The target was the toxin HigB-2 from Endozoicomonadaceae: MEFVEASIFTKIITQLMSDDDYRAMQEAMIAQPDIGSVIKATGGLRKFRWKLGDSGKRGGVRTIYYWQVSEETFYMLYAYTKNRQKDLTSAEKKVLSELAREFCNE

The starting nanobody was: EVQLVESGGGLVQPGGSLRLSCAASGFLVILLDMSWVRQAPGKGLEWVATIDYSGSDIDYVDSVKGRFTISRDNAKKSLYLQMNSLRAEDTAVYYCAAGLSRDSLKTFGFDYRGQGTLVTVSS

Backbone model:
Amino acid sequence: MEFVEASIFTKIITQLMSDDDYRAMQEAMIAQPDIGSVIKATGGLRKFRWKLGDSGKRGGVRTIYYWQVSEETFYMLYAYTKNRQKDLTSAEKKVLSELAREFCNE
Amino acid sequence: EVQLVESGGGLVQPGGSLRLSCAASGFLVILLDMSWVRQAPGKGLEWVATIDYSGSDIDYVDSVKGRFTISRDNAKKSLYLQMNSLRAEDTAVYYCAAGLSRDSLKTFGFDYRGQGTLVTVSS
């Protein structure tokens, strides 16, 4: 099972959670690779909310990823909190779908 | 990735106007907040203006309020700075910058920065 991170995701996630919290999220994803829900009209991108332990009332981190079954690989694309944005616009979904396409062609 | 290229700098008289442009490459730029920062000769960086990823939340340093206007066009992946009523103190290299938060951009924690464009305000 492999995790491939977009550079934007890496920058975001290191600001939002500890290495231990991120490992816990990765372990949950390995246990349930289809965690969360499919984002319509994106070609299979998924979104889920990950709660950070007891450290605060931040509402959690929304994580956007693509699970490539044939390669057993998670493509980690984007993350955000409610303070940043409420949801993804259609333009943002298209951008993230294109990012996923570039990774899959690698 | 995101690459940023500034243009529109030049020599202008006090009281004149210039419009700076920043062309972004890479489709990810629409997810980023953007800013203009400047560096006067022999001085450190100064934050000038910031606009969020959606284009709706804008802030300026006090010394340029009412004279400068930041805007962005996400369809063209472009950032602009309209500079009016220019003063000698505005002479600097102007940089386009992008990052993940407006607060980080104000403190020079940007993830991407261009090479800059020179603005000279002189008689």

The site combined two helical patches on the toxin (S7, I8, K11, I12 and Q15; A91, E92, V95 and L96) with strand residue Y78 and loop residues R84 and Q85. Numbering runs sequentially along each chain, with no antibody scheme. All structures were computer models, and every effect on binding was predicted from them rather than measured. Each mutant was built on and compared with the template, meaning the best design up to that point.

The nanobody mutations D33→P and D111→L loosened the predicted hold on the target. D33 in CDR1 had formed a salt bridge with target R84, and D111 in CDR3 another with target K11. Neither replacement carries a charge, which may be why the mutant could not be placed reliably.

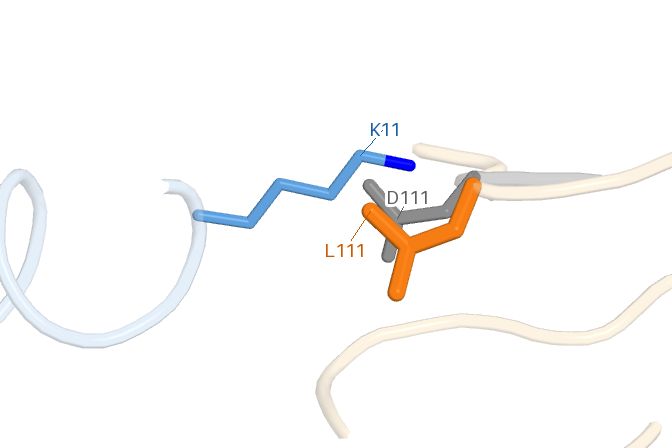
D111→L near target K11, laid onto the template's pose, with the old side chain gray, the new one orange and target residues blue. Dashes in these pictures mark polar contacts in a single prediction; a bond that most other predictions lack is treated as absent in the text.

Swapping in D33→W and Y53→S made a weaker predicted binder. This removed both the charge facing target R84 and the CDR2 ring lying against target R84 and Q85. No convincing binding mode emerged, and the two effects could not be separated.

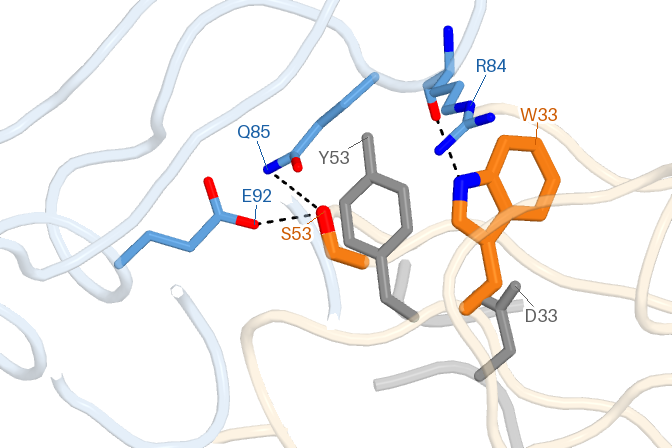
Y53→S and D33→W with target R84, Q85 and E92.

With Y53→H and S101→N, the modelled interface was better than the template's. H53 still lay against target R84 and Q85, and its smaller polar ring added a hydrogen bond to the R84 backbone. N101 only grazed target Q15, where serine had had no steady partner. Both mutations were carried forward.

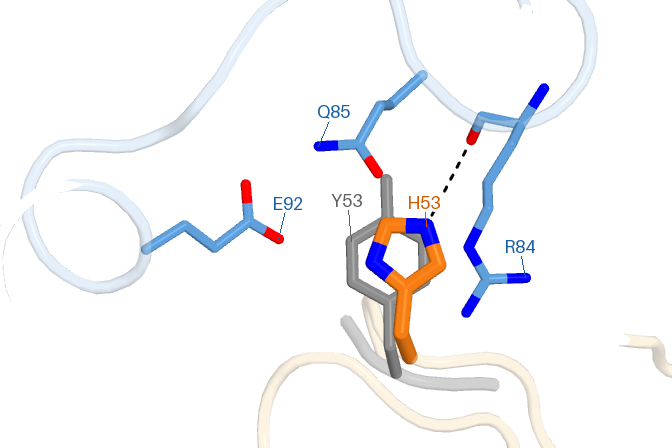
Y53→H with target R84, Q85 and E92.

The mutant carrying L100→S and D111→Q had far lower predicted affinity. L100 in CDR3 had rested on target I8, K11 and I12, with a backbone hydrogen bond to R84, while D111 leaned on target K11. Serine would cover little of that greasy surface, which may have contributed to the lack of a dependable pose.

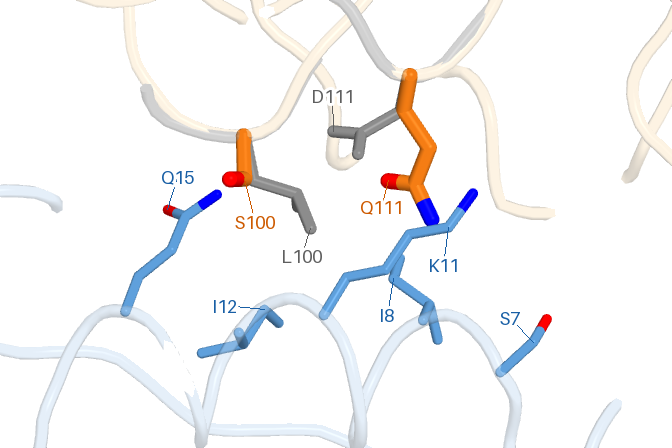
L100→S and D111→Q on the template's pose, with target S7, I8, K11, I12 and Q15.

L31→M with D33→W left the computed grip far looser. L31 in CDR1 had nestled among target I8, Y78, E92 and V95, spanning both helical patches. Methionine is also hydrophobic, but the salt bridge to target R84 was removed at the same time, so the uncertain docking could not be blamed on it.

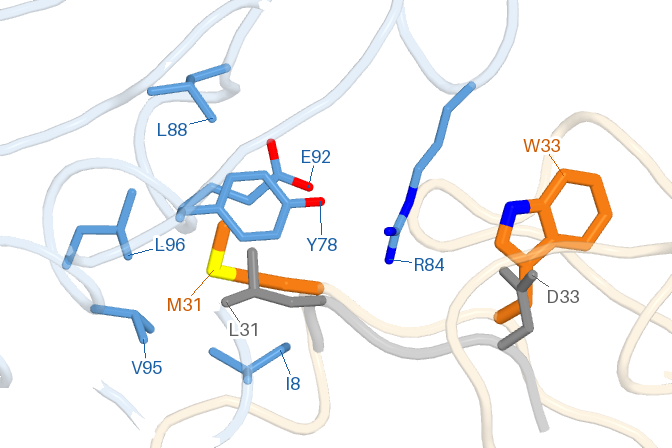
L31→M and D33→W with target I8, Y78, R84, L88, E92, V95 and L96.

Introducing D33→Y and D111→Y gave a far weaker binder in the prediction. The acids facing target R84 and K11 became bulky neutral rings, presumably poor partners for those positive charges here, and the nanobody found no settled position.

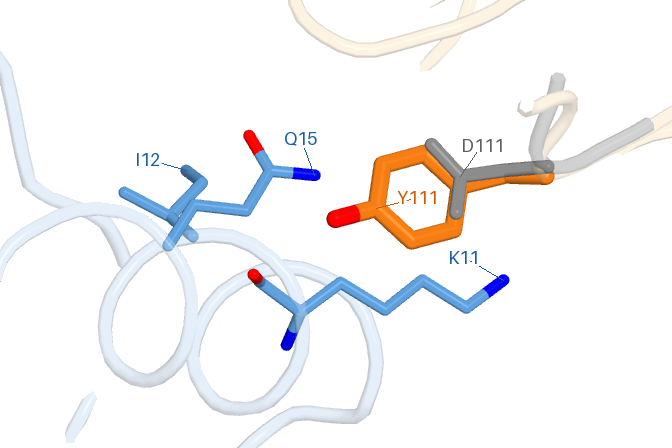
D111→Y on the template's pose, with target K11, I12 and Q15.

For the reversion N101→S, the predicted interface was about as good as the template's. Asparagine had brushed target Q15, and serine merely brushed target R84. This suggested that H53 had supplied most of the earlier gain. The template kept N101.

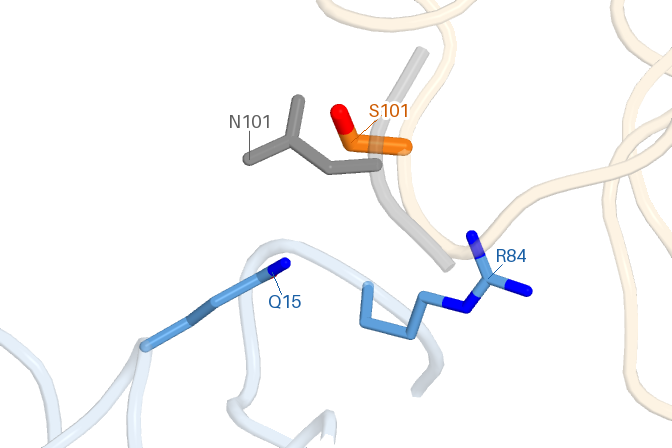
N101→S with target Q15 and R84.

The mutant with F27→L and I30→P had similar predicted affinity. In CDR1, L27 kept target V95, E98 and L99 but lost E102, while P30 kept target V95 but lost A91 and E92. The hydrogen bond from binder H53 also disappeared. Binder L28 newly reached target I8, perhaps compensating. Neither mutation was kept.

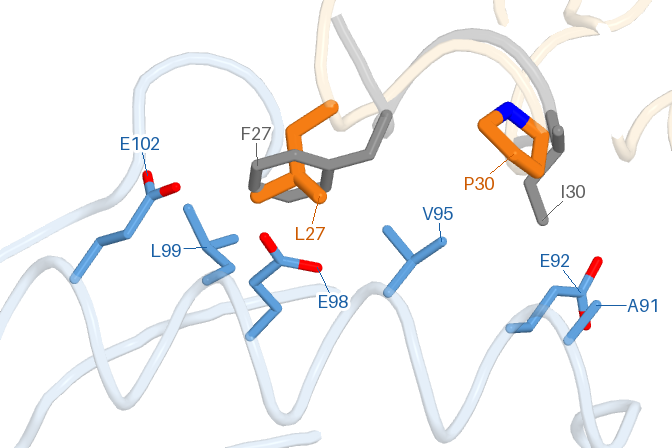
F27→L and I30→P with target A91, E92, V95, E98, L99 and E102.

H53→D and F108→G made the predicted hold much looser, with no trustworthy pose. Aspartate could not donate a hydrogen bond to the target R84 backbone as histidine can. F108 in CDR3 had made no steady target contact, though glycine there might have unsettled the loop.

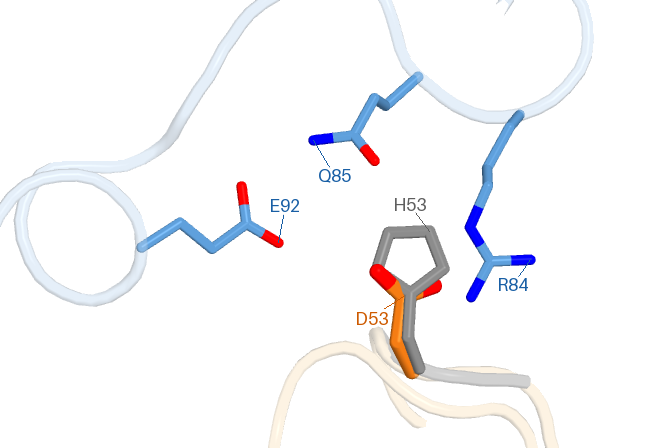
H53→D on the template's pose, with target R84, Q85 and E92.

Putting in D33→G alone produced a far weaker predicted binder that could not be docked with confidence. Glycine has no side chain to pair with target R84, so this single mutation pointed to the salt bridge as an anchor, although extra backbone flexibility may also have mattered.

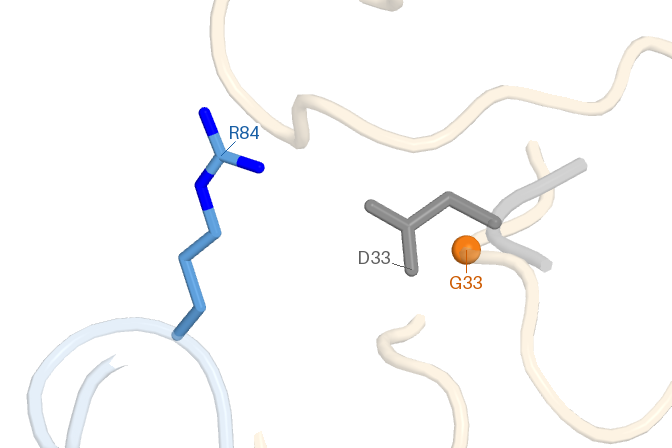
D33→G with target R84.

With H53→Q and L100→V, the computed interface improved on the template's. Q53 stayed against target R84 but hydrogen-bonded to Q85 instead. V100 still covered target K11 and I12, giving up I8 and the backbone bond to R84, while binder N101 gained a hydrogen bond to target Q15. The new polar contacts may have outweighed the losses. The pair went into the template together.

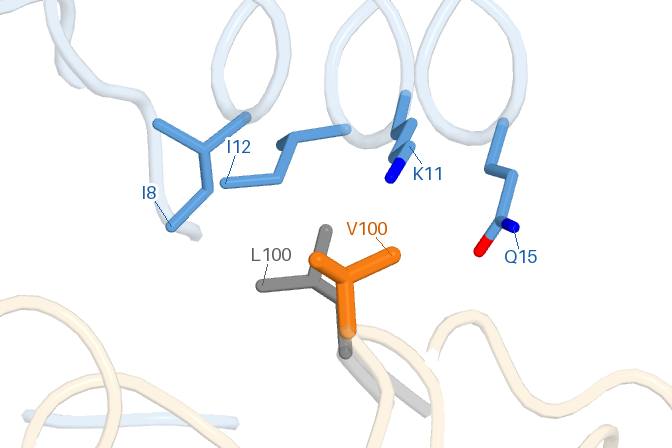
L100→V with target I8, K11, I12 and Q15.

For F27→M with Y112→D, predicted affinity was far lower. F27 had lain along target V95, E98, L99 and E102, whereas Y112 in CDR3 had scarcely reached target K11. Losing both rings could have affected packing or loop shape, but there was no reliable complex to tell which.

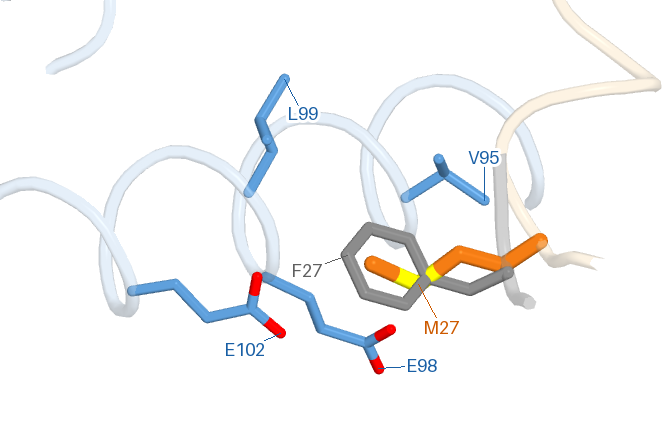
F27→M with target V95, E98, L99 and E102.

I30→V loosened the modelled hold. One carbon shorter, valine retained target V95 but no longer reached A91 and E92. Reduced packing was a plausible cause. Proline had lost the same contacts without a net penalty, but it had come with a second mutation and a new contact from binder L28.

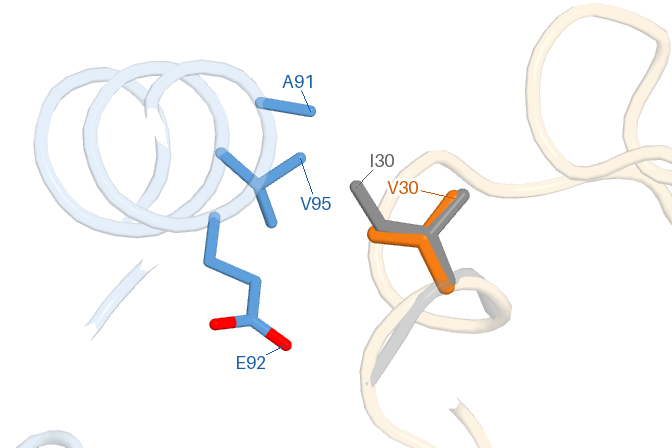
I30→V with target A91, E92 and V95.

Swapping in I30→K and L31→D was predicted to leave a much weaker binder. The original pair had covered target I8, Y78, A91, E92 and V95. Burying charges on that mostly nonpolar surface would probably be costly, and no clear binding mode remained.

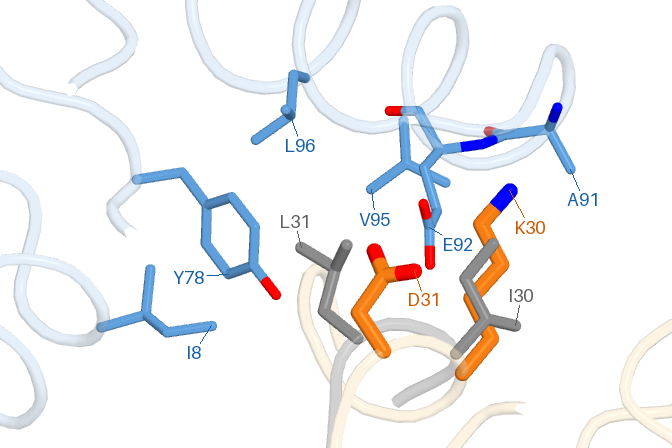
L31→D and I30→K on the template's pose, with target I8, Y78, A91, E92, V95 and L96.

The predicted interface for L28→D and D111→S was far worse than the template's. L28 had touched target L99, and D111 target K11. An acid would suit a leucine neighbour poorly, and serine might fall short of the lysine, but the placement was too uncertain to check either idea.

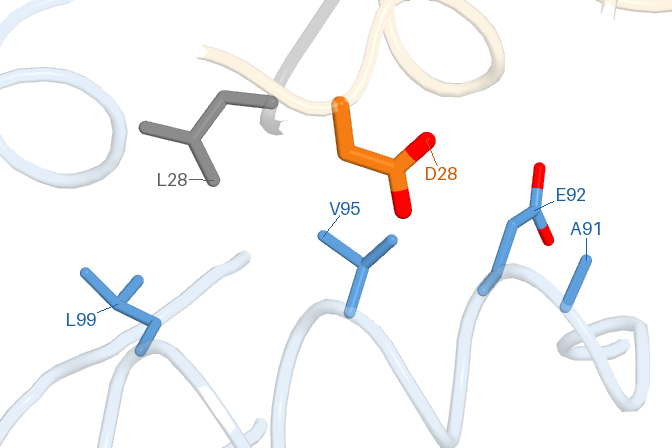
L28→D on the template's pose, with target A91, E92, V95 and L99.

The D33→E mutant had lower predicted affinity. Its salt bridge to target R84 survived, but binder L31 switched its backbone hydrogen bond from target R84 to Y78, and binder Q53 lost its bond to target Q85. The longer acid apparently kept the charge pair at the expense of the surrounding geometry.

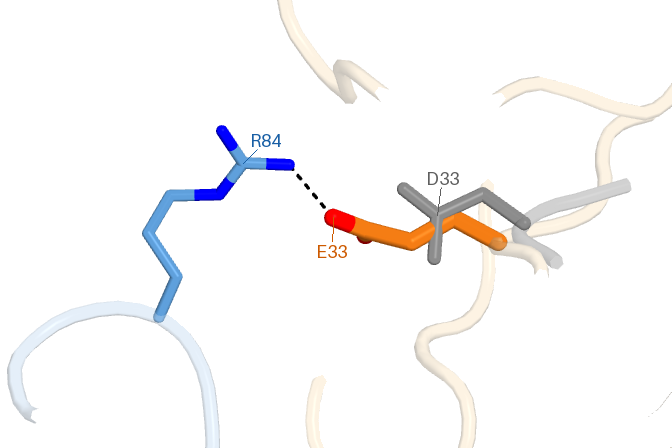
D33→E with target R84.

Q53→V slackened the predicted grip. Valine touched target Q85 but could not hydrogen-bond through its side chain, and it no longer lay against target R84. Binder V100 gained a backbone bond to that arginine, seemingly too little to compensate.

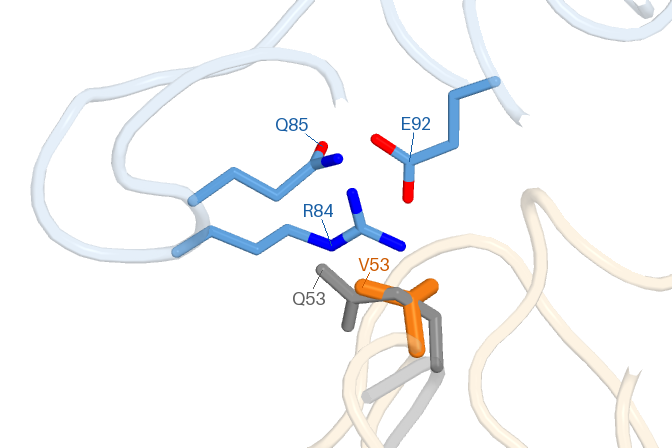
Q53→V with target R84, Q85 and E92.

Introducing F27→W gave a stronger predicted binder, and the mutation was kept. Phenylalanine had contacted target V95, E98, L99 and E102, yet tryptophan only skimmed V95. The contacts did not explain this gain.

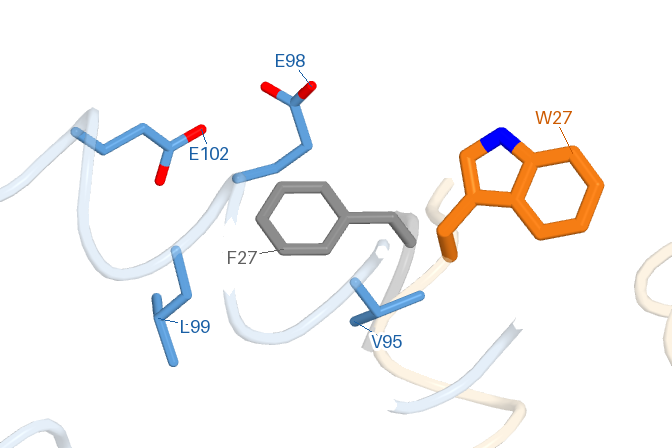
F27→W with target V95, E98, L99 and E102.

The best design overall carried F27→W, Y53→Q, L100→V and S101→N. It was predicted to bind far better than the start, with moderate confidence in the modelled interface.

Its sequence was: EVQLVESGGGLVQPGGSLRLSCAASGWLVILLDMSWVRQAPGKGLEWVATIDQSGSDIDYVDSVKGRFTISRDNAKKSLYLQMNSLRAEDTAVYYCAAGVNRDSLKTFGFDYRGQGTLVTVSS

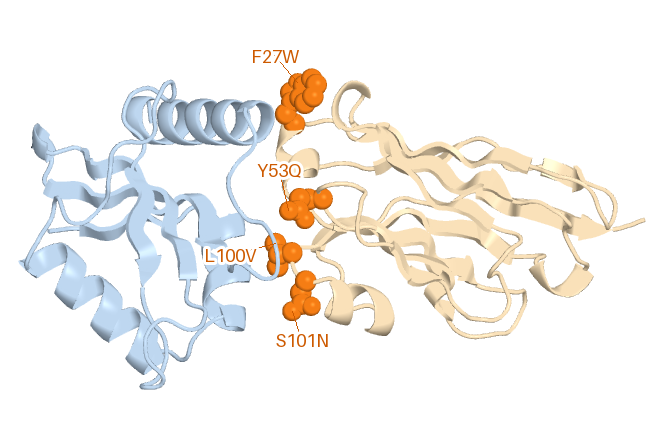
The whole final complex, with the target pale blue, the nanobody pale orange and side chains that differ from the start as orange spheres.

Taken together, the predictions favored hydrophobic cover for the toxin's helices and well-fitted polar partners for its loop. In CDR1, I30 lay on target A91, E92 and V95, L31 sat among target I8, Y78, E92 and L96, and L28 and L32 closed around target I8. Tryptophan was preferred at binder position 27, for unclear reasons. Target R84 was best served by a short acid at binder position 33, while position 53 did best with a neutral side chain that hydrogen-bonded to the same loop, as histidine and glutamine did. In CDR3, nonpolar V100 covered target K11 and I12, N101 bonded to target Q15, and D111 paired with target K11, although positions 100 and 111 were never changed alone.

The predictions argued against removing or lengthening the binder's acid at 33, trimming I30 to valine, or putting valine at 53. On the less direct evidence of double mutants, they also disfavored charges at binder positions 28, 30 and 31, serine at 100, and loss of the acid at 111.